The binder covered a largely helical surface of ClpS, the ATP-dependent Clp protease adapter protein, from a Deltaproteobacteria bacterium. This surface mixes nonpolar side chains with polar ones able to form hydrogen bonds.

Target sequence: MQMASGGKKDNNRRDGERKEGIGVLEREKVNTKRPKLYRVILHNDDYTTQEFVTHVLVLFFHKSPTEAAHLMLQAHMTGIATIGVYTKDIAESKVNKVMDYARENEHPLLLSMEPDE

Starting minibinder, 81 residues: GEVELELNENTHFYISDSPTGPFRQVAADSTEVPDEVKEFAKENPDKTWIFVFLIDEDGNYYFDEEPYKPGEKIKFRRVKQ

Predicted structure:
Amino acid sequence: MQMASGGKKDNNRRDGERKEGIGVLEREKVNTKRPKLYRVILHNDDYTTQEFVTHVLVLFFHKSPTEAAHLMLQAHMTGIATIGVYTKDIAESKVNKVMDYARENEHPLLLSMEPDE
Amino acid sequence: GEVELELNENTHFYISDSPTGPFRQVAADSTEVPDEVKEFAKENPDKTWIFVFLIDEDGNYYFDEEPYKPGEKIKFRRVKQ
Repeated sequence: MQMASGGKKDNNRRDGERKEGIGVLEREKVNTKRPKLYRVILHNDDYTTQEFVTHVLVLFFHKSPTEAAHLMLQAHMTGIATIGVYTKDIAESKVNKVMDYARENEHPLLLSMEPDE
Repeated sequence: GEVELELNENTHFYISDSPTGPFRQVAADSTEVPDEVKEFAKENPDKTWIFVFLIDEDGNYYFDEEPYKPGEKIKFRRVKQ
């Protein structure tokens, strides 16, 4: 019988209540949210050009030219490089957006994501 | 963090006139900085980008923290996989 409805018809907006009911609380949950994080991984391939990879890292991941080059060269030398760590929704959005962009530009660039544990 | 490492035969130099490439790999076959890398850096230091990649004897990977400038000590950072 939890929640939702707590004390709440004062119509003072409680931000948490936008979703459901109006957040009431006799006792706040101690639970602090720690969103699960995902690392986005750049994969090496023999066809995507170096310039396109660095371009993508700068444009979509906001890397400096130096960091973009390091990530691209790391992927070249070791097979993969971690581009960054993001919440799940952001990681999914970046992966999908970048891979769509790569396909539009005829590059087989592969990104993936996995839990950052 | 930053680590001190000596160059080895598994050290790779990547050189370009642009920070985003394309990069050319210079053969890693000694513990010294190749003459080709030194000559490249002298031509136009404002358009010279050199990155140094090193694999140690345990198989760990390192990159320079900042673009390499000949004559300066290379500061390495371990690469996480």

All structures and effects on binding described here are a model's predictions, presumably reasonable but never measured. Each variant was built from and compared with the best design so far, called the working design, and its changes were carried forward only where stated.

## Variant 1: P22N

P22N increased predicted affinity and entered the working design. The binder's loop proline had rested against target E51, whereas asparagine made a backbone hydrogen bond to target Q50. Removing the proline ring may have freed the backbone to form this bond.

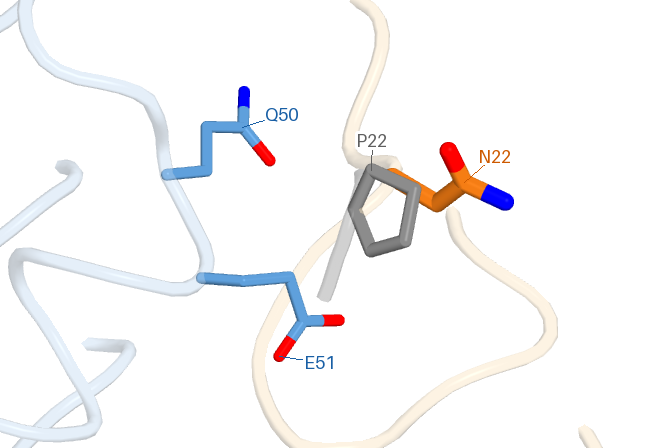
P22N is shown with the old side chain in gray, the new one in orange, and target Q50 and E51 in blue. Throughout, dashed lines are the polar contacts of just the one model drawn; only those that persist from model to model count as bonds in the text.

## Variant 2: Y14H

Y14H was strongly disfavored by the calculation. Tyrosine on the binder's first strand had lain against target L73, H76 and M77; with histidine, the binder could not be placed reliably. The smaller, more polar ring probably suited this patch less well.

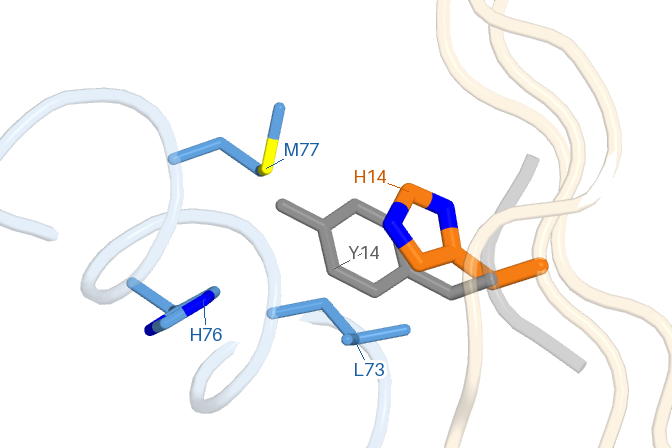
Y14H is shown with target L73, H76 and M77.

## Variant 3: P70E

With P70E, predicted affinity decreased. Neither residue at this binder loop position touched the target consistently, so the contacts did not explain the loss.

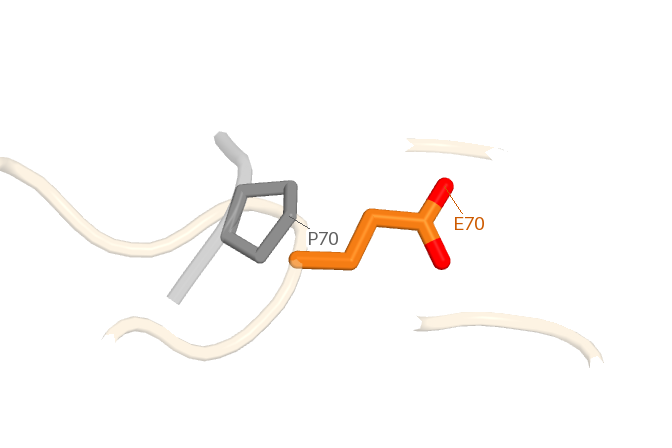
P70E is shown with no target residue near enough to draw.

## Variant 4: T20A, F51Q, Y61F

Together, T20A, F51Q and Y61F sharply decreased predicted affinity. Alanine preserved the backbone hydrogen bond to target T54. On the third strand, binder F51 had covered target T66, A69, H70 and L73; glutamine hydrogen-bonded to H70 but lost T66. Binder position 61 exchanged target M77 for Q74, while binder Y14 lost target H76 and binder V79 lost target Q74. Removing the ring at 51 was a plausible cause, but was not tested alone.

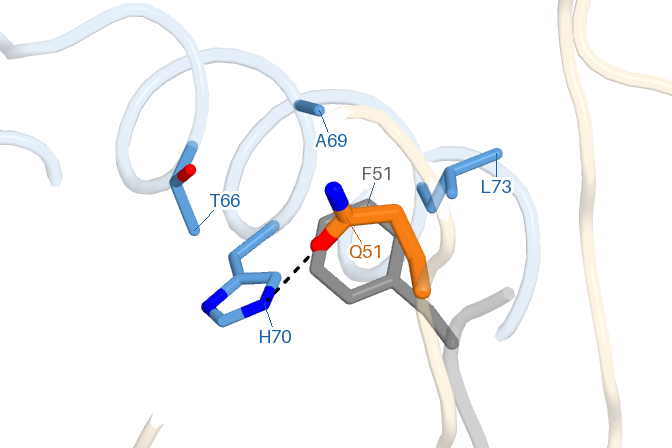
F51Q is shown with target T66, A69, H70 and L73.

## Variant 5: F53Y, Y61W, F63L

The combination of F53Y, Y61W and F63L was disfavored by the calculation. Binder F53, on the third strand, had touched target L73, Q74 and M77, of which tyrosine kept only L73. On the fourth strand, tryptophan retained target M77 and T78, but leucine lost target H70. Either reduction in packing could have contributed.

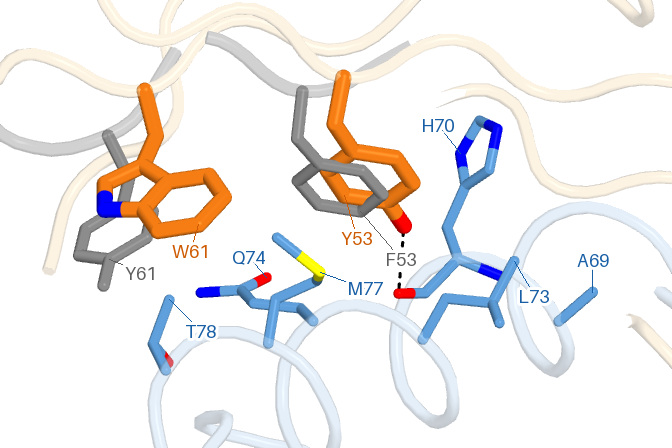
F53Y and Y61W appear with target A69, H70, L73, Q74, M77 and T78.

## Variant 6: F23L, F51H, Y61M

F23L, F51H and Y61M brought a large decrease in predicted affinity. Each gave up a nonpolar target contact: A69, L73 and M77, respectively. Binder Y14 also lost target H76 and M77. New interactions, including a hydrogen bond from binder H51 to target H70, apparently could not compensate.

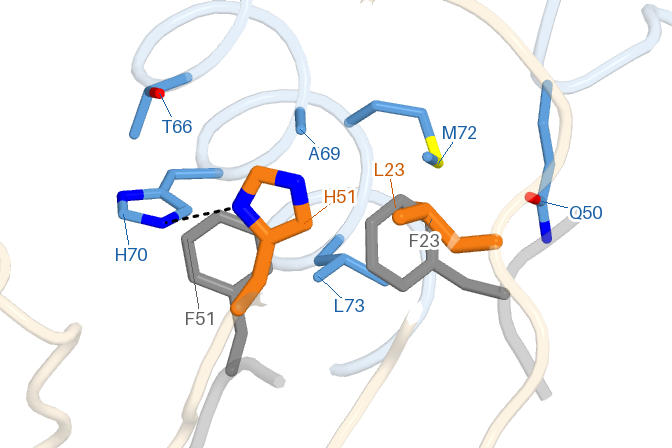
F51H and F23L appear with target Q50, T66, A69, H70, M72 and L73.

## Variant 7: F23N

F23N alone greatly decreased predicted affinity. The binder's loop phenylalanine had nestled against target A69, M72 and L73, with a backbone hydrogen bond to target Q50. Asparagine left the arrangement of the complex uncertain, suggesting that a small amide was a poor substitute on this nonpolar patch.

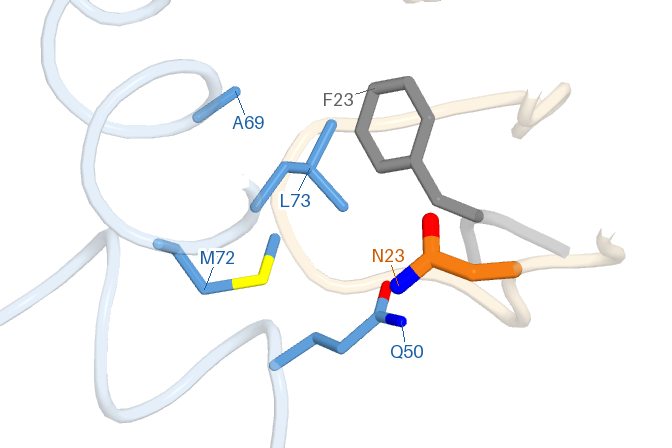
F23N is overlaid on the earlier pose, with target Q50, A69, M72 and L73.

## Variant 8: P19Q

The calculation strongly disfavored P19Q and found no dependable binding position. The binder's proline had only grazed target P65 and A69, too little to explain the result. Its rigidity may instead have shaped the loop carrying binder F23.

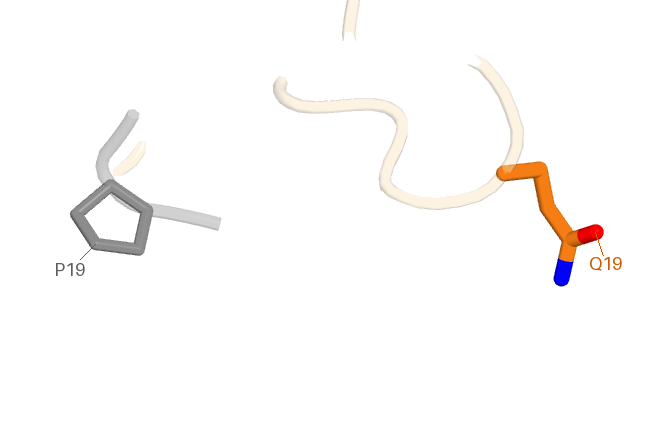
P19Q is overlaid on the earlier pose, with no target residue close enough to draw.

## Variant 9: G21N, F23E, F53H

With G21N, F23E and F53H, predicted affinity decreased steeply, and no convincing complex emerged. Binder G21 had brushed target Q50 and E51, and both phenylalanines had touched target L73 and nearby residues. A charge facing nonpolar surface, a more polar ring, or the loss of glycine's flexibility could each have been responsible.

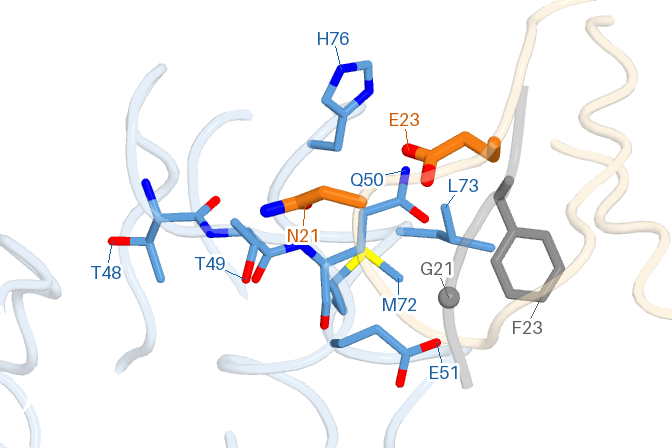
F23E and G21N are overlaid on the earlier pose, with target T48, T49, Q50, E51, M72, L73 and H76.

## Variant 10: V3E

V3E decreased predicted affinity. This loop position near the binder's amino terminus made no lasting target contact before or after, so the interface offered no explanation.

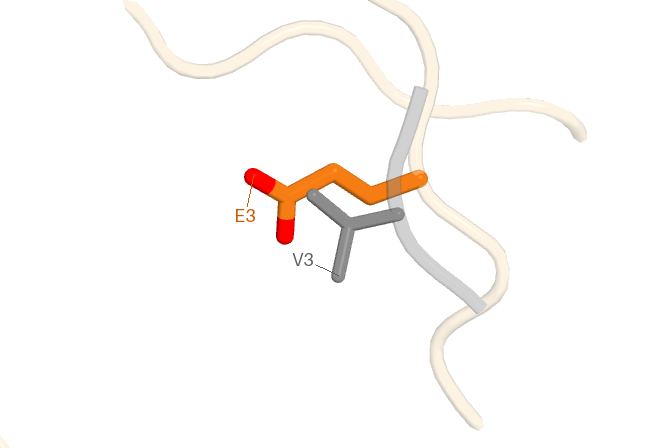
V3E is shown with the old binder overlaid on the new pose and no target residue within drawing range.

## Variant 11: F23Q

F23Q was heavily disfavored by the calculation, and the binder's placement became uncertain. Although longer than asparagine, glutamine seemed no more able to replace an aromatic ring against target A69, M72 and L73.

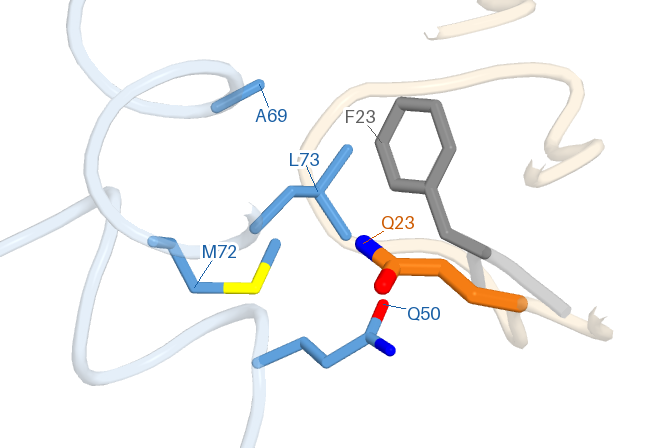
F23Q is overlaid on the earlier pose, with target Q50, A69, M72 and L73.

## Variant 12: P67T

P67T led to a decrease in predicted affinity. The binder's loop proline had leaned on target T66, whereas threonine found no consistent partner. Lost packing or a looser loop may have accounted for the difference.

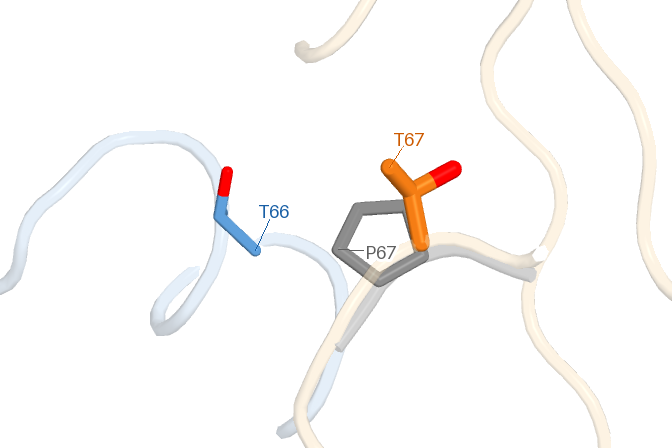
P67T is shown with target T66.

## Variant 13: T20Y

T20Y increased predicted affinity and joined P22N in the working design. Tyrosine kept the binder loop's backbone hydrogen bond to target T54 and also reached target P65. Aromatic rings pack well against proline, which may have helped in this version of the interface.

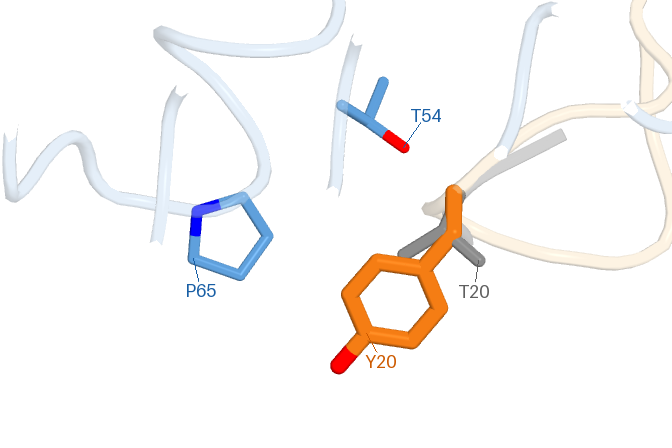
T20Y is shown with target T54 and P65, the old binder overlaid on the new pose.

## Variant 14: Y14H

Repeated in the new working design, Y14H again decreased predicted affinity, though less severely. Both tyrosine and histidine touched target L73, so the contacts alone did not explain the preference.

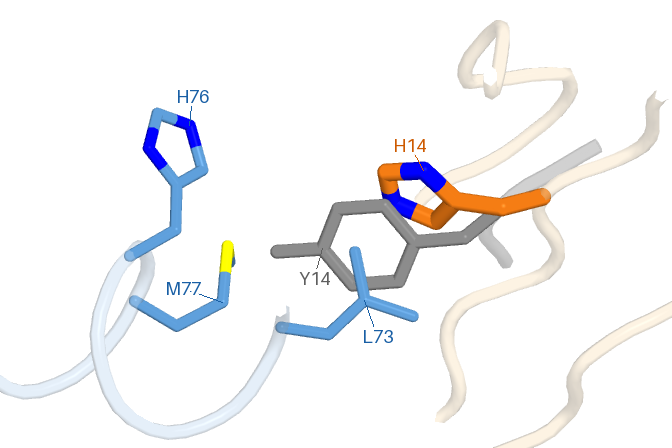
Y14H appears beside target L73, H76 and M77.

## Variant 15: H12I, Y61Q, F63W

H12I, Y61Q and F63W were together favored by the calculation, and all were carried forward. Binder F63 had touched target H70 and Q74; tryptophan kept both, reached target L73 and hydrogen-bonded to Q74. Nearby on the fourth strand, binder position 61 traded packing against target T78 for another hydrogen bond to Q74. On the first strand, isoleucine only skimmed target M77, where histidine had packed.

The binder also shifted, its Y20 settling against target T54 and its F23 leaving target M72. The broader ring and the bonds to the target's glutamine plausibly helped, but no single change could be credited.

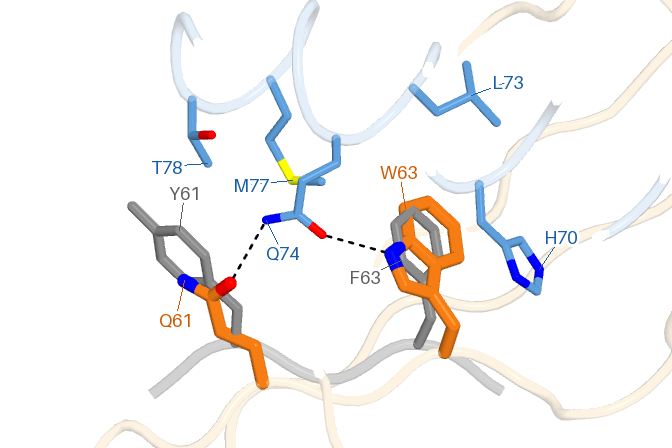
F63W and Y61Q appear with target H70, L73, Q74, M77 and T78.

## Variant 16: Y14H, Y20T, Q61Y

Combining Y14H, Y20T and Q61Y decreased predicted affinity. Binder positions 61 and 63 both lost their hydrogen bonds to target Q74, and position 20 lost target P65. Packing gained against target M72, M77 and T78 apparently did not make up the difference.

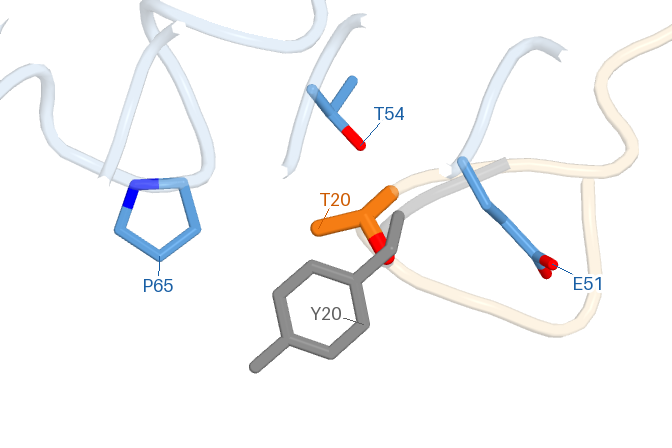
Y20T is shown with target E51, T54 and P65.

## Variant 17: F23Y, F51D, F53N

F23Y, F51D and F53N were strongly disfavored by the calculation, leaving no trustworthy model of the complex. The binder's phenylalanines had together covered target T66, A69, H70, L73 and M77. Making all of them more polar probably disrupted the nonpolar center of the interface, although their separate effects remained unknown.

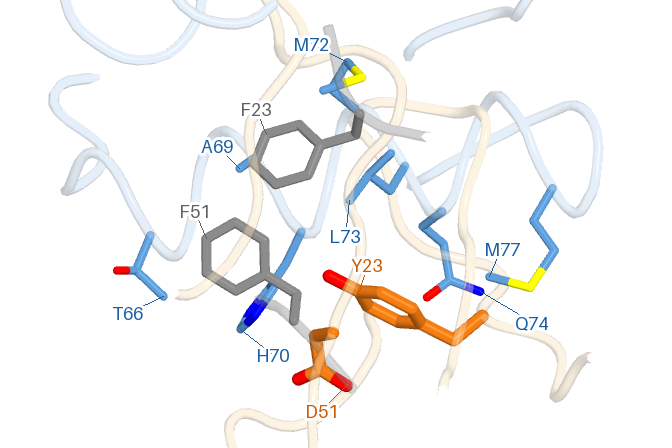
F23Y and F51D are overlaid on the earlier pose, with target T66, A69, H70, M72, L73, Q74 and M77.

## Variant 18: Y20T

Y20T alone left predicted affinity essentially unchanged, and the working design kept tyrosine. Threonine lost target P65 but retained both packing and the backbone hydrogen bond with target T54. Tyrosine's earlier advantage thus seemed to depend on its surroundings, and the decrease in variant 16 more likely arose from Y14H, Q61Y or both.

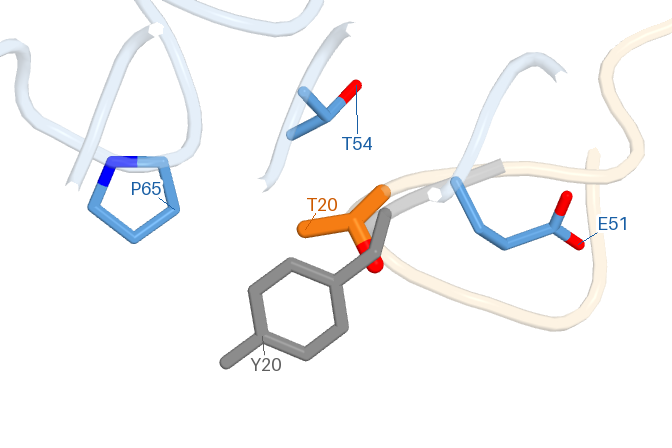
Y20T appears beside target E51, T54 and P65.

## What the target wants from a binder

The best design was variant 15, which carried H12I, T20Y, P22N, Y61Q and F63W and had far higher predicted affinity than the start.

Final sequence: GEVELELNENTIFYISDSPYGNFRQVAADSTEVPDEVKEFAKENPDKTWIFVFLIDEDGNQYWDEEPYKPGEKIKFRRVKQ

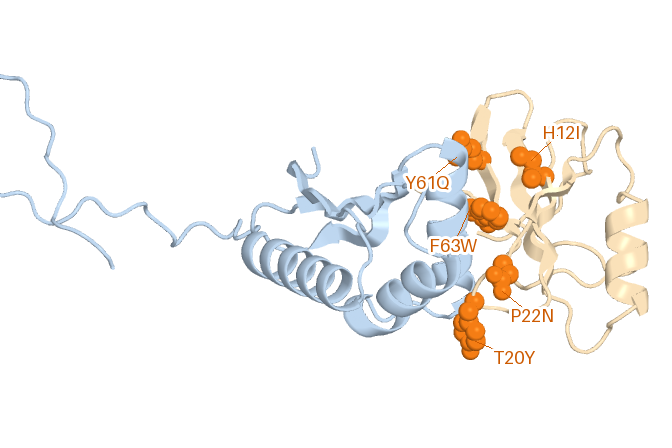
The final complex is shown with the target in pale blue, the binder in pale orange, and side chains that differ from the start as orange spheres.

The predictions favored aromatic side chains over the target's helical surface: binder Y14 and F23 against target L73, binder F51 against target T66, A69 and H70, and binder F53 against target M77. The evidence was most direct for binder positions 14 and 23, since 51 and 53 were changed only in combinations.

Around this center, the favored design placed hydrogen bonds. Binder N22 and F23 made backbone bonds to target Q50, and N22 also bonded to target E51. Binder position 20 made a backbone bond to target T54 and ultimately accepted either tyrosine or threonine. An amide at binder 61 and tryptophan at 63, favored as a group with I12, engaged target Q74. Binder D64 bonded to target H70 but was never varied.

The calculation disfavored smaller, more polar replacements for the central rings, even in variants that gained a hydrogen bond. It also disfavored the changes tried at binder V3, P19, P67 and P70, so having little or no target contact did not make a residue safe to replace.